The target is the ribonuclease P protein component from Alphaproteobacteria.

Target sequence: MKIIISLKKQHEFLRVKQQGKKLVTKSFIIQACPPLTEDVAVPRFGFIVTKKNGNAVCRNRIKRRFRALIQGYIKKDPHLPPLDYVIISRAGCIEEPFQDLAKMLEWAFKEYKTLFEKKLLKDDKDR

Starting nanobody, numbered sequentially: EVQLVESGGGVVQPGGSLRLSCVASRIFIPFVDMAWYRQTPGNQRDWLATIEGSGSTKYADSVKGRFTVSRDNAKNTVYLQMNSLRPEDTALYYCRDEVLEYWGQGTLVTVSS

Predicted structure:
Amino acid sequence: MKIIISLKKQHEFLRVKQQGKKLVTKSFIIQACPPLTEDVAVPRFGFIVTKKNGNAVCRNRIKRRFRALIQGYIKKDPHLPPLDYVIISRAGCIEEPFQDLAKMLEWAFKEYKTLFEKKLLKDDKDR
Amino acid sequence: EVQLVESGGGVVQPGGSLRLSCVASRIFIPFVDMAWYRQTPGNQRDWLATIEGSGSTKYADSVKGRFTVSRDNAKNTVYLQMNSLRPEDTALYYCRDEVLEYWGQGTLVTVSS
């Protein structure tokens, strides 16, 4: 059973929002950066679902949908970079088809893999 | 960088053709309404064409029948095929994400004899 590790503290969310590499879709924004500590490196996730997305029931449903999508992705690809990720819902997120959210999230995770590798390979002189 | 980047502009004779490309970086544009605009010096940006997330297209009367907007979602790219170009088509051409309201930098098209 795979458990999604969560960001818990406000300063963790703020750090990722301030320093994280931003990827944008019509239904959500995702930001990610390396964790502050280099203990056991696993991907961790935070969710920001604003009041523009509806009442508490709607907002909790959005979080559950994102958790399900992440669980499904990690099950298929366990090599997701061990970053701190924050997913920020946009207006209309709750109405987006699950399959389309999955495509957007898959695209985003592939982009983070590329960004992660590119940093290690981009600069010949920073060895 | 979160950006849209246009390319494919250049100098062409009247009656010629050009294909513009708009590649999105760090913006997922499949299923997103995307549009092309152009601007001449001293004027506001004029809407030319929209391709909706559904694939439906709309055109301004000034370019209908000459310009075709299309997309390649696998390449995160939108295109504008411009045929039968006229001197009055000379402008800076911009791509826009109509949902998130991002603009590209523009690519210059010059139609001159």
């Amino acid at each position: 059973m795979k458990i999604i590790i969560s960001l818990k503290k406000q300063h963790e969310f703020l750090r990722v929002k301030q320093q994280g590499k931003k990827l944008v879709t019509k239904s959500f924004i995702i930001q990610a950066c390396p964790p502050l500590t280099e203990d056991v490196a696993v991907p961790r996730f935070g969710f920001i679902v604003t009041k523009k997305n509806g009442n508490a029931v709607c907002r909790n449903r959005i979080k559950r949908r994102f958790r399900a999508l992440i669980q499904g992705y990690i099950k298929k690809d366990p090599h997701l970079p061990p970053l701190d990720y924050v997913i920020i819902s946009r207006a209309g997120c709750i109405e987006e088809p699950f399959q389309d959210l999955a495509k957007m999230l898959e695209w985003a995770f592939k982009e983070y893999k590329t960004l992660f590798e590119k940093k290690l390979l981009k600069d010949d002189k920073d060895r | 960088e979160v950006q849209l980047v246009e390319s494919g502009g250049g100098v062409v004779q009247p009656g010629g053709s050009l294909r513009l490309s708009c590649v999105a970086s760090r913006i997922f544009i499949p299923f997103v309404d995307m549009a092309w605009y152009r601007q001449t010096p001293g004027n506001q940006r004029d809407w030319l064409a929209t391709i909706e997330g559904s694939g439906s297209t709309k055109y301004a009367d000034s370019v209908k029948g000459r310009f075709t907007v299309s997309r390649d979602n696998a390449k995160n790219t939108v295109y504008l095929q411009m045929n039968s170009l006229r001197p009055e088509d000379t402008a800076l051409y911009y791509c826009r994400d109509e949902v998130l309201e991002y603009w590209g930098q523009g690519t210059l098209v010059t139609v001159s004899s």

Nothing here has been assayed: all structures and effects on binding are model predictions.

The first mutant, V32L in CDR1, is predicted to boost binding greatly and becomes the reference. Both valine and leucine rest against target K26, so the new contacts arise elsewhere in the loop: binder I27 meets target V24, and binder F31 adds target D100 and M104 to its contact with K103. Leucine branches farther from the backbone, which may let CDR1 settle more closely onto the target.

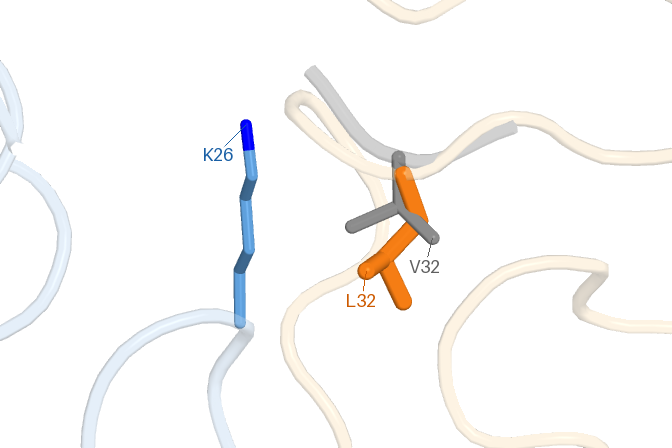
V32L beside target K26, with the old side chain gray, the new one orange and the target's residues blue. In every panel, a dashed line is a polar contact in that particular model; a bond that most other predictions lack is treated as absent in the text.

With L32I, predicted binding is much weaker, so leucine stays. Isoleucine still touches target K26, but binder I27 loses target V24. Since isoleucine is an isomer of leucine and shares valine's beta branch, shape is a likelier cause than hydrophobicity.

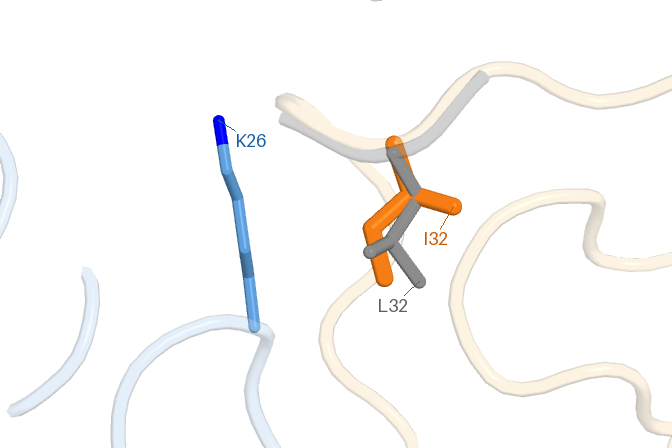
L32I next to target K26.

F31V, also in CDR1, ranks worse than the reference. The phenylalanine lies against D100, K103 and M104 on a target helix. Valine keeps target M104 and picks up K26, but gives up D100 and K103. It is probably too short to cover the same stretch of helix.

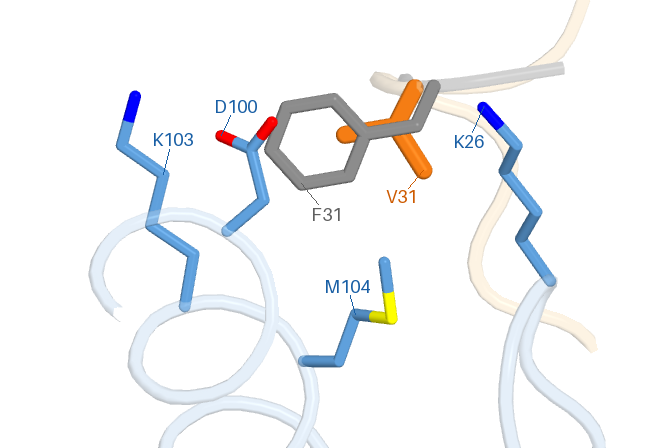
F31V with target K26, D100, K103 and M104.

For I27Y+F31D, computed binding goes down sharply. The model cannot place this mutant reliably, so its contacts are unknown. It puts a bulky ring where isoleucine meets target V24, and a carboxylate where phenylalanine meets the acidic D100 and nonpolar M104 of the target. Either could be costly, and the pair is dropped.

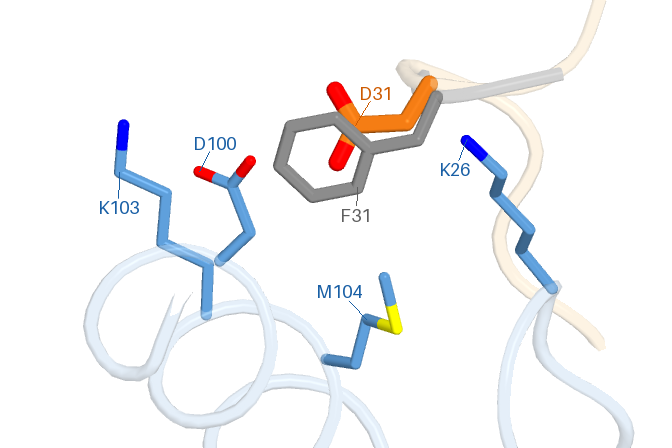
F31D laid onto the reference pose, with target K26, D100, K103 and M104.

F28Y+V99T is predicted to improve binding, and both mutations join V32L in the reference. In CDR1, tyrosine preserves the backbone hydrogen bond to target V24 and the packing against target M104 and W107, though contact with T25 goes. Binder F31 also gains target K26. Position 99, in CDR3, has no lasting target contact before or after. Tyrosine's location makes it the tempting explanation, but neither mutation is tested alone.

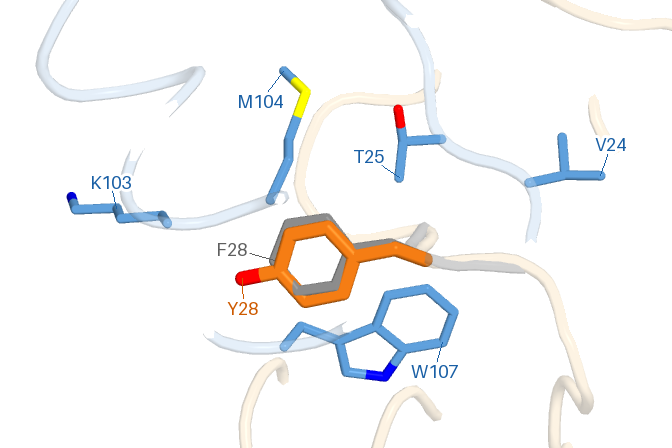
F28Y among target V24, T25, K103, M104 and W107.

Y28R+L32I ranks far worse and is discarded. No dependable pose emerges. Arginine removes the ring that lies against target M104 and W107 and brings positive charge near target K103, which looks unfavorable. However, L32I is already damaging by itself, so arginine's share of the loss is unclear.

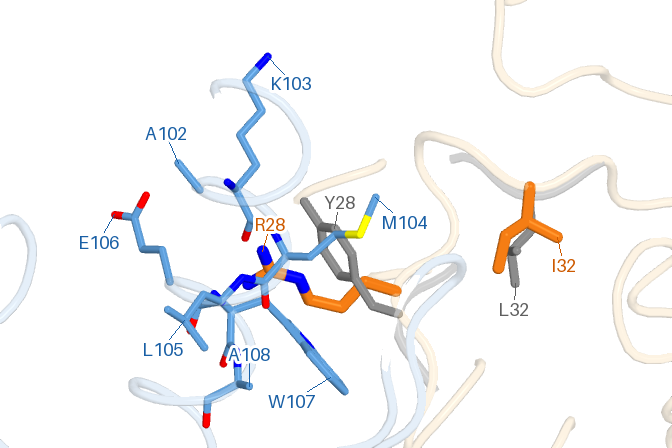
Y28R+L32I overlaid on the reference pose, with target residues A102 to A108.

Predicted binding is much weaker for I27K+F31L, and the reference stands. With the mutant's placement uncertain, only the old contacts offer clues. Lysine introduces a charge beside the nonpolar target V24, while leucine lacks the broad ring that spans target K26, D100, K103 and M104. Their effects cannot be separated.

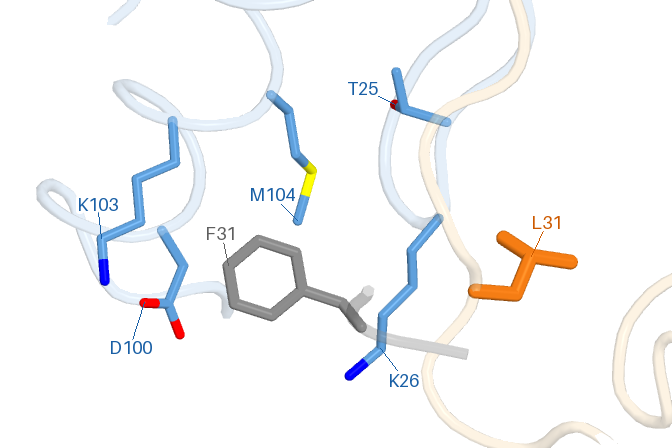
F31L superimposed on the reference pose, near target T25, K26, D100, K103 and M104.

I27D on its own is predicted to impair binding severely, so isoleucine is kept. This single mutation is enough to leave the model without a convincing arrangement of the complex. Isoleucine against target V24 is a typical hydrophobic pairing, whereas aspartate would presumably have to shed water there and get little in return.

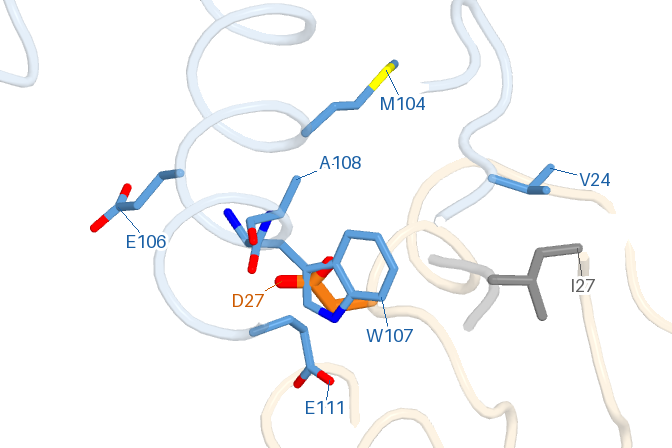
I27D laid onto the reference pose, with target V24, M104, E106, W107, A108 and E111.

E98D, in CDR3, leaves computed binding essentially unchanged and is not carried forward. It shortens the side chain by one methylene while preserving the charge. Neither residue engages the target consistently, which fits the neutral result.

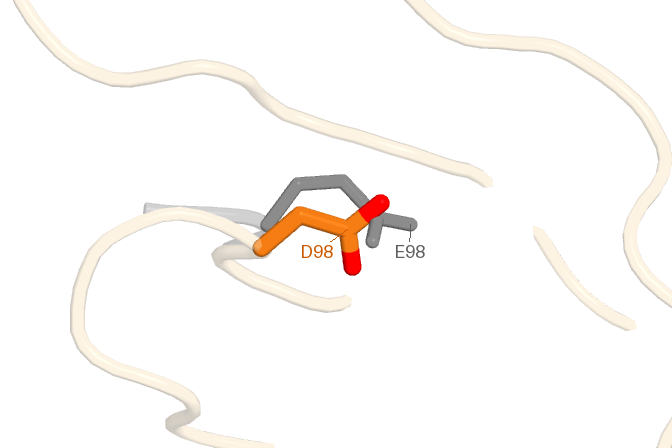
E98D, with no target residue close enough to draw.

F31I+L32F is predicted to diminish binding greatly, and neither mutation is retained. There is no trustworthy pose to inspect. The pair effectively moves the aromatic ring one position along CDR1, and a ring at 32, where leucine touches only target K26, apparently cannot replace one facing the helix from 31. It might also crowd the loop.

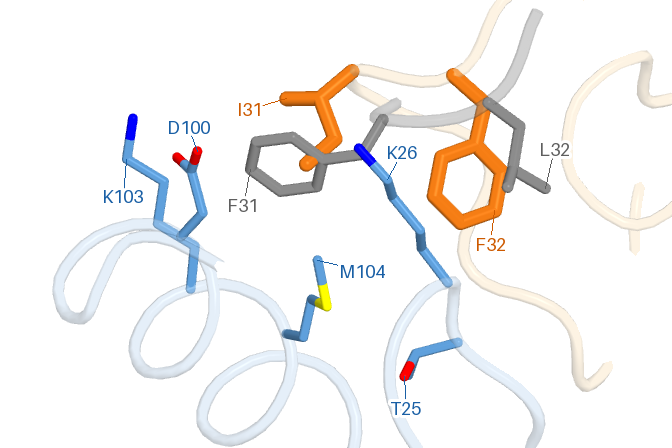
F31I+L32F with target T25, K26, D100, K103 and M104.

Computed binding goes down with Y28W, so tyrosine remains. Tryptophan keeps the backbone hydrogen bond to target V24, still lies against target M104 and W107, and even adds K103. These contacts do not explain the loss, but they show that a larger ring can touch more of the target without ranking better.

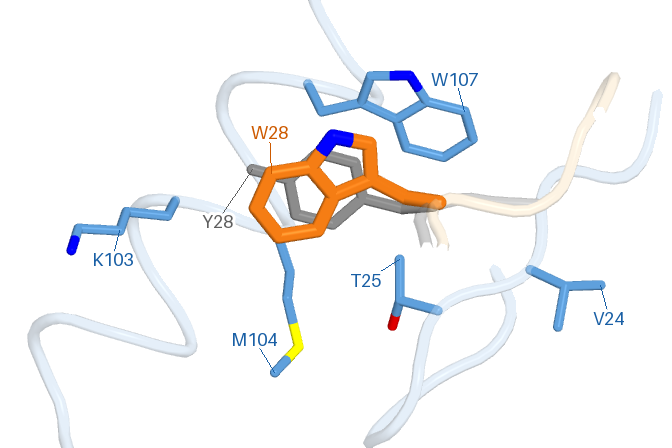
Y28W among target V24, T25, K103, M104 and W107.

Y28F+F31W ranks far worse than the reference and is set aside. Phenylalanine at 28 makes the same contacts as tyrosine. Tryptophan at 31 holds on to target D100, K103 and M104 but loses target K26. The indole may fit poorly between the target's helix and loop, although removing the hydroxyl at 28 could contribute too.

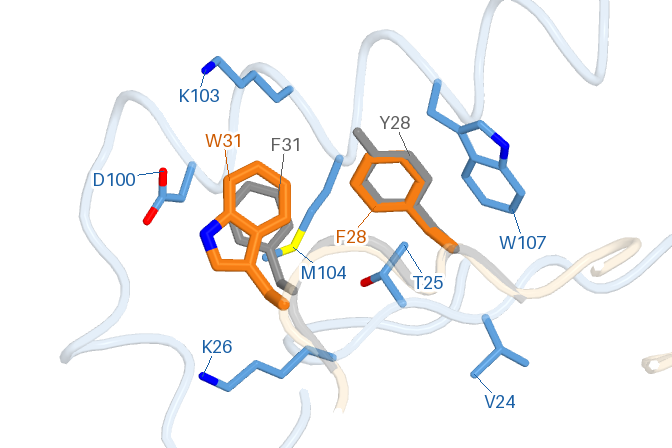
Y28F+F31W with target V24, T25, K26, D100, K103, M104 and W107.

L100R, in CDR3, makes predicted binding much weaker, and leucine stays. In the reference it leans on target R90, plausibly using the nonpolar part of that side chain. The mutant cannot be positioned with confidence, but repulsion is a reasonable guess, since it would put one arginine beside another on a surface that also carries lysines.

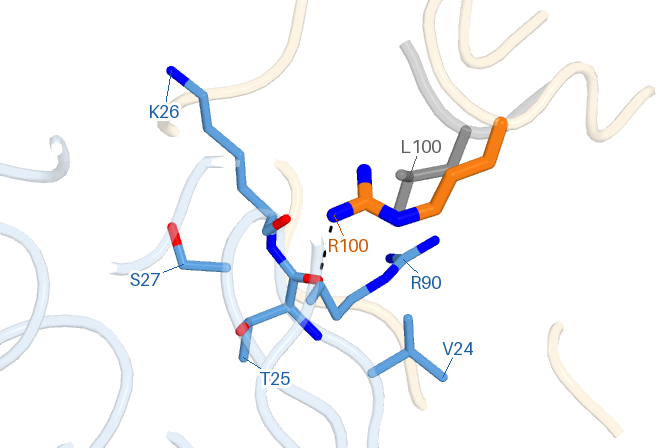
L100R near target V24, T25, K26, S27 and R90.

With I27G, computed binding goes down steeply, leaving the reference as it is. Glycine only grazes target V24 and W107. Binder Y28 gains target T25, while binder L100 loses target R90. No charge or bulk is added, so the loss points to the value of isoleucine itself, probably for covering target V24 and perhaps for limiting loop flexibility.

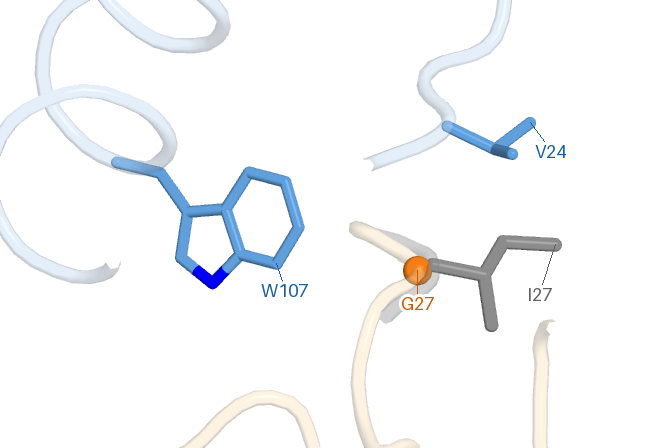
I27G beside target V24 and W107.

R26Y+G53S ranks better, and both mutations enter the reference. In CDR1, binder R26 sits close to the similarly charged target K21. Tyrosine packs against that lysine instead, while keeping the contact with target L23 and the backbone hydrogen bond to V24. Position 53, in CDR2, makes no persistent target contact as either residue. Trading repulsion for packing is the natural interpretation, though an indirect effect of serine cannot be excluded.

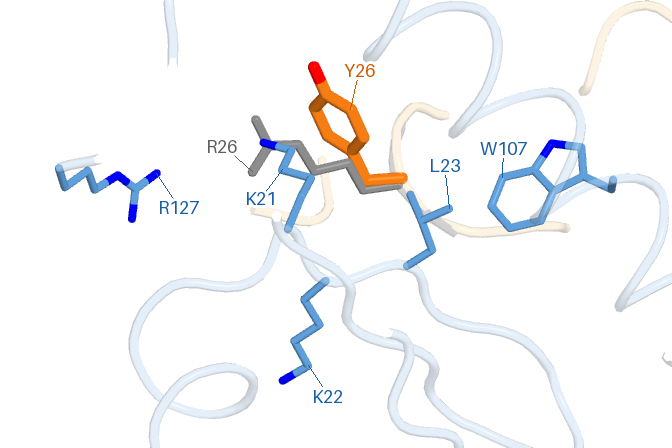
R26Y with target K21, K22, L23, W107 and R127.

L32N ranks about level with the new reference, which keeps its leucine. Asparagine only brushes target K26. Binder F31 loses that lysine, and binder L100 shifts to it from target R90. Tolerance of a polar residue suggests that hydrophobic packing at 32 is dispensable. Like leucine, asparagine has no beta branch, consistent with the poorer showing of valine and isoleucine.

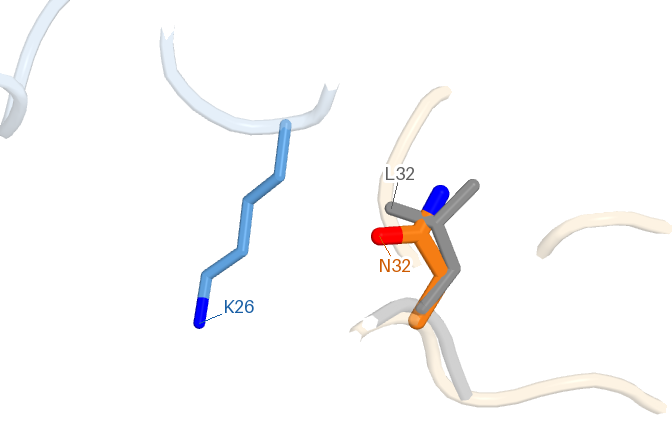
L32N next to target K26.

Y26R+F31I is predicted to impair binding heavily and is not adopted. Arginine restores the positive charge near target K21. Isoleucine at 31 touches target K26 and M104 but misses D100 and K103, just as valine does. Binder Y28 picks up target K103, evidently without making up the difference. Both mutations may contribute.

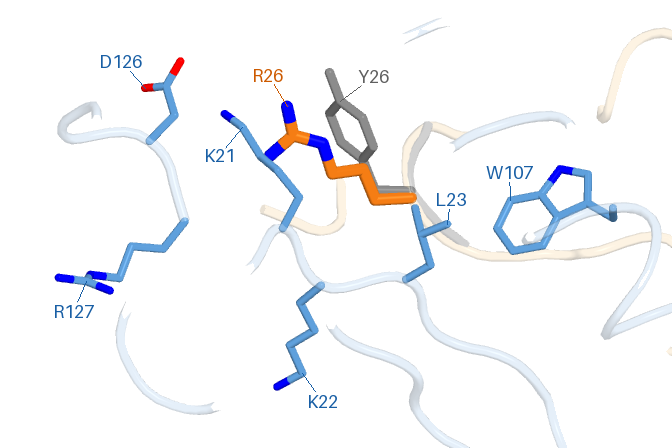
Y26R with target K21, K22, L23, W107, D126 and R127.

The best design overall is R26Y+F28Y+V32L+G53S+V99T. It ranks far better than the starting nanobody, and its interface is predicted with confidence.

Final sequence: EVQLVESGGGVVQPGGSLRLSCVASYIYIPFLDMAWYRQTPGNQRDWLATIESSGSTKYADSVKGRFTVSRDNAKNTVYLQMNSLRPEDTALYYCRDETLEYWGQGTLVTVSS

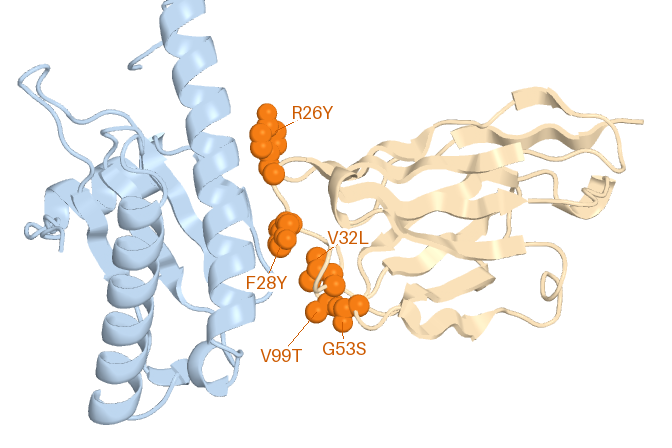
The whole final complex, with the target pale blue, the binder pale orange and side chains that differ from the start as orange spheres.

Against this target, the predictions favor a binder whose CDR1 forms backbone hydrogen bonds with target V24 from positions 26 and 28, and covers the strand and neighboring helix with aromatic and aliphatic side chains. Single mutations support isoleucine at 27 against target V24, phenylalanine at 31 across target K26, D100, K103 and M104, and leucine at 32, where asparagine does about as well. Paired mutations suggest tyrosine at 26 against target K21 and L23, and tyrosine at 28 against target M104 and W107. Outside CDR1, binder V2 on target V24 and binder L100 on target R90 complete the interface.

The predictions argue against aspartate or glycine at binder position 27, tryptophan at 28, shrinking 31 to valine, and beta-branched residues at 32. They also disfavor arginine at 100 and probably at 26, where the target's basic side chains appear better matched by uncharged residues that can pack along them.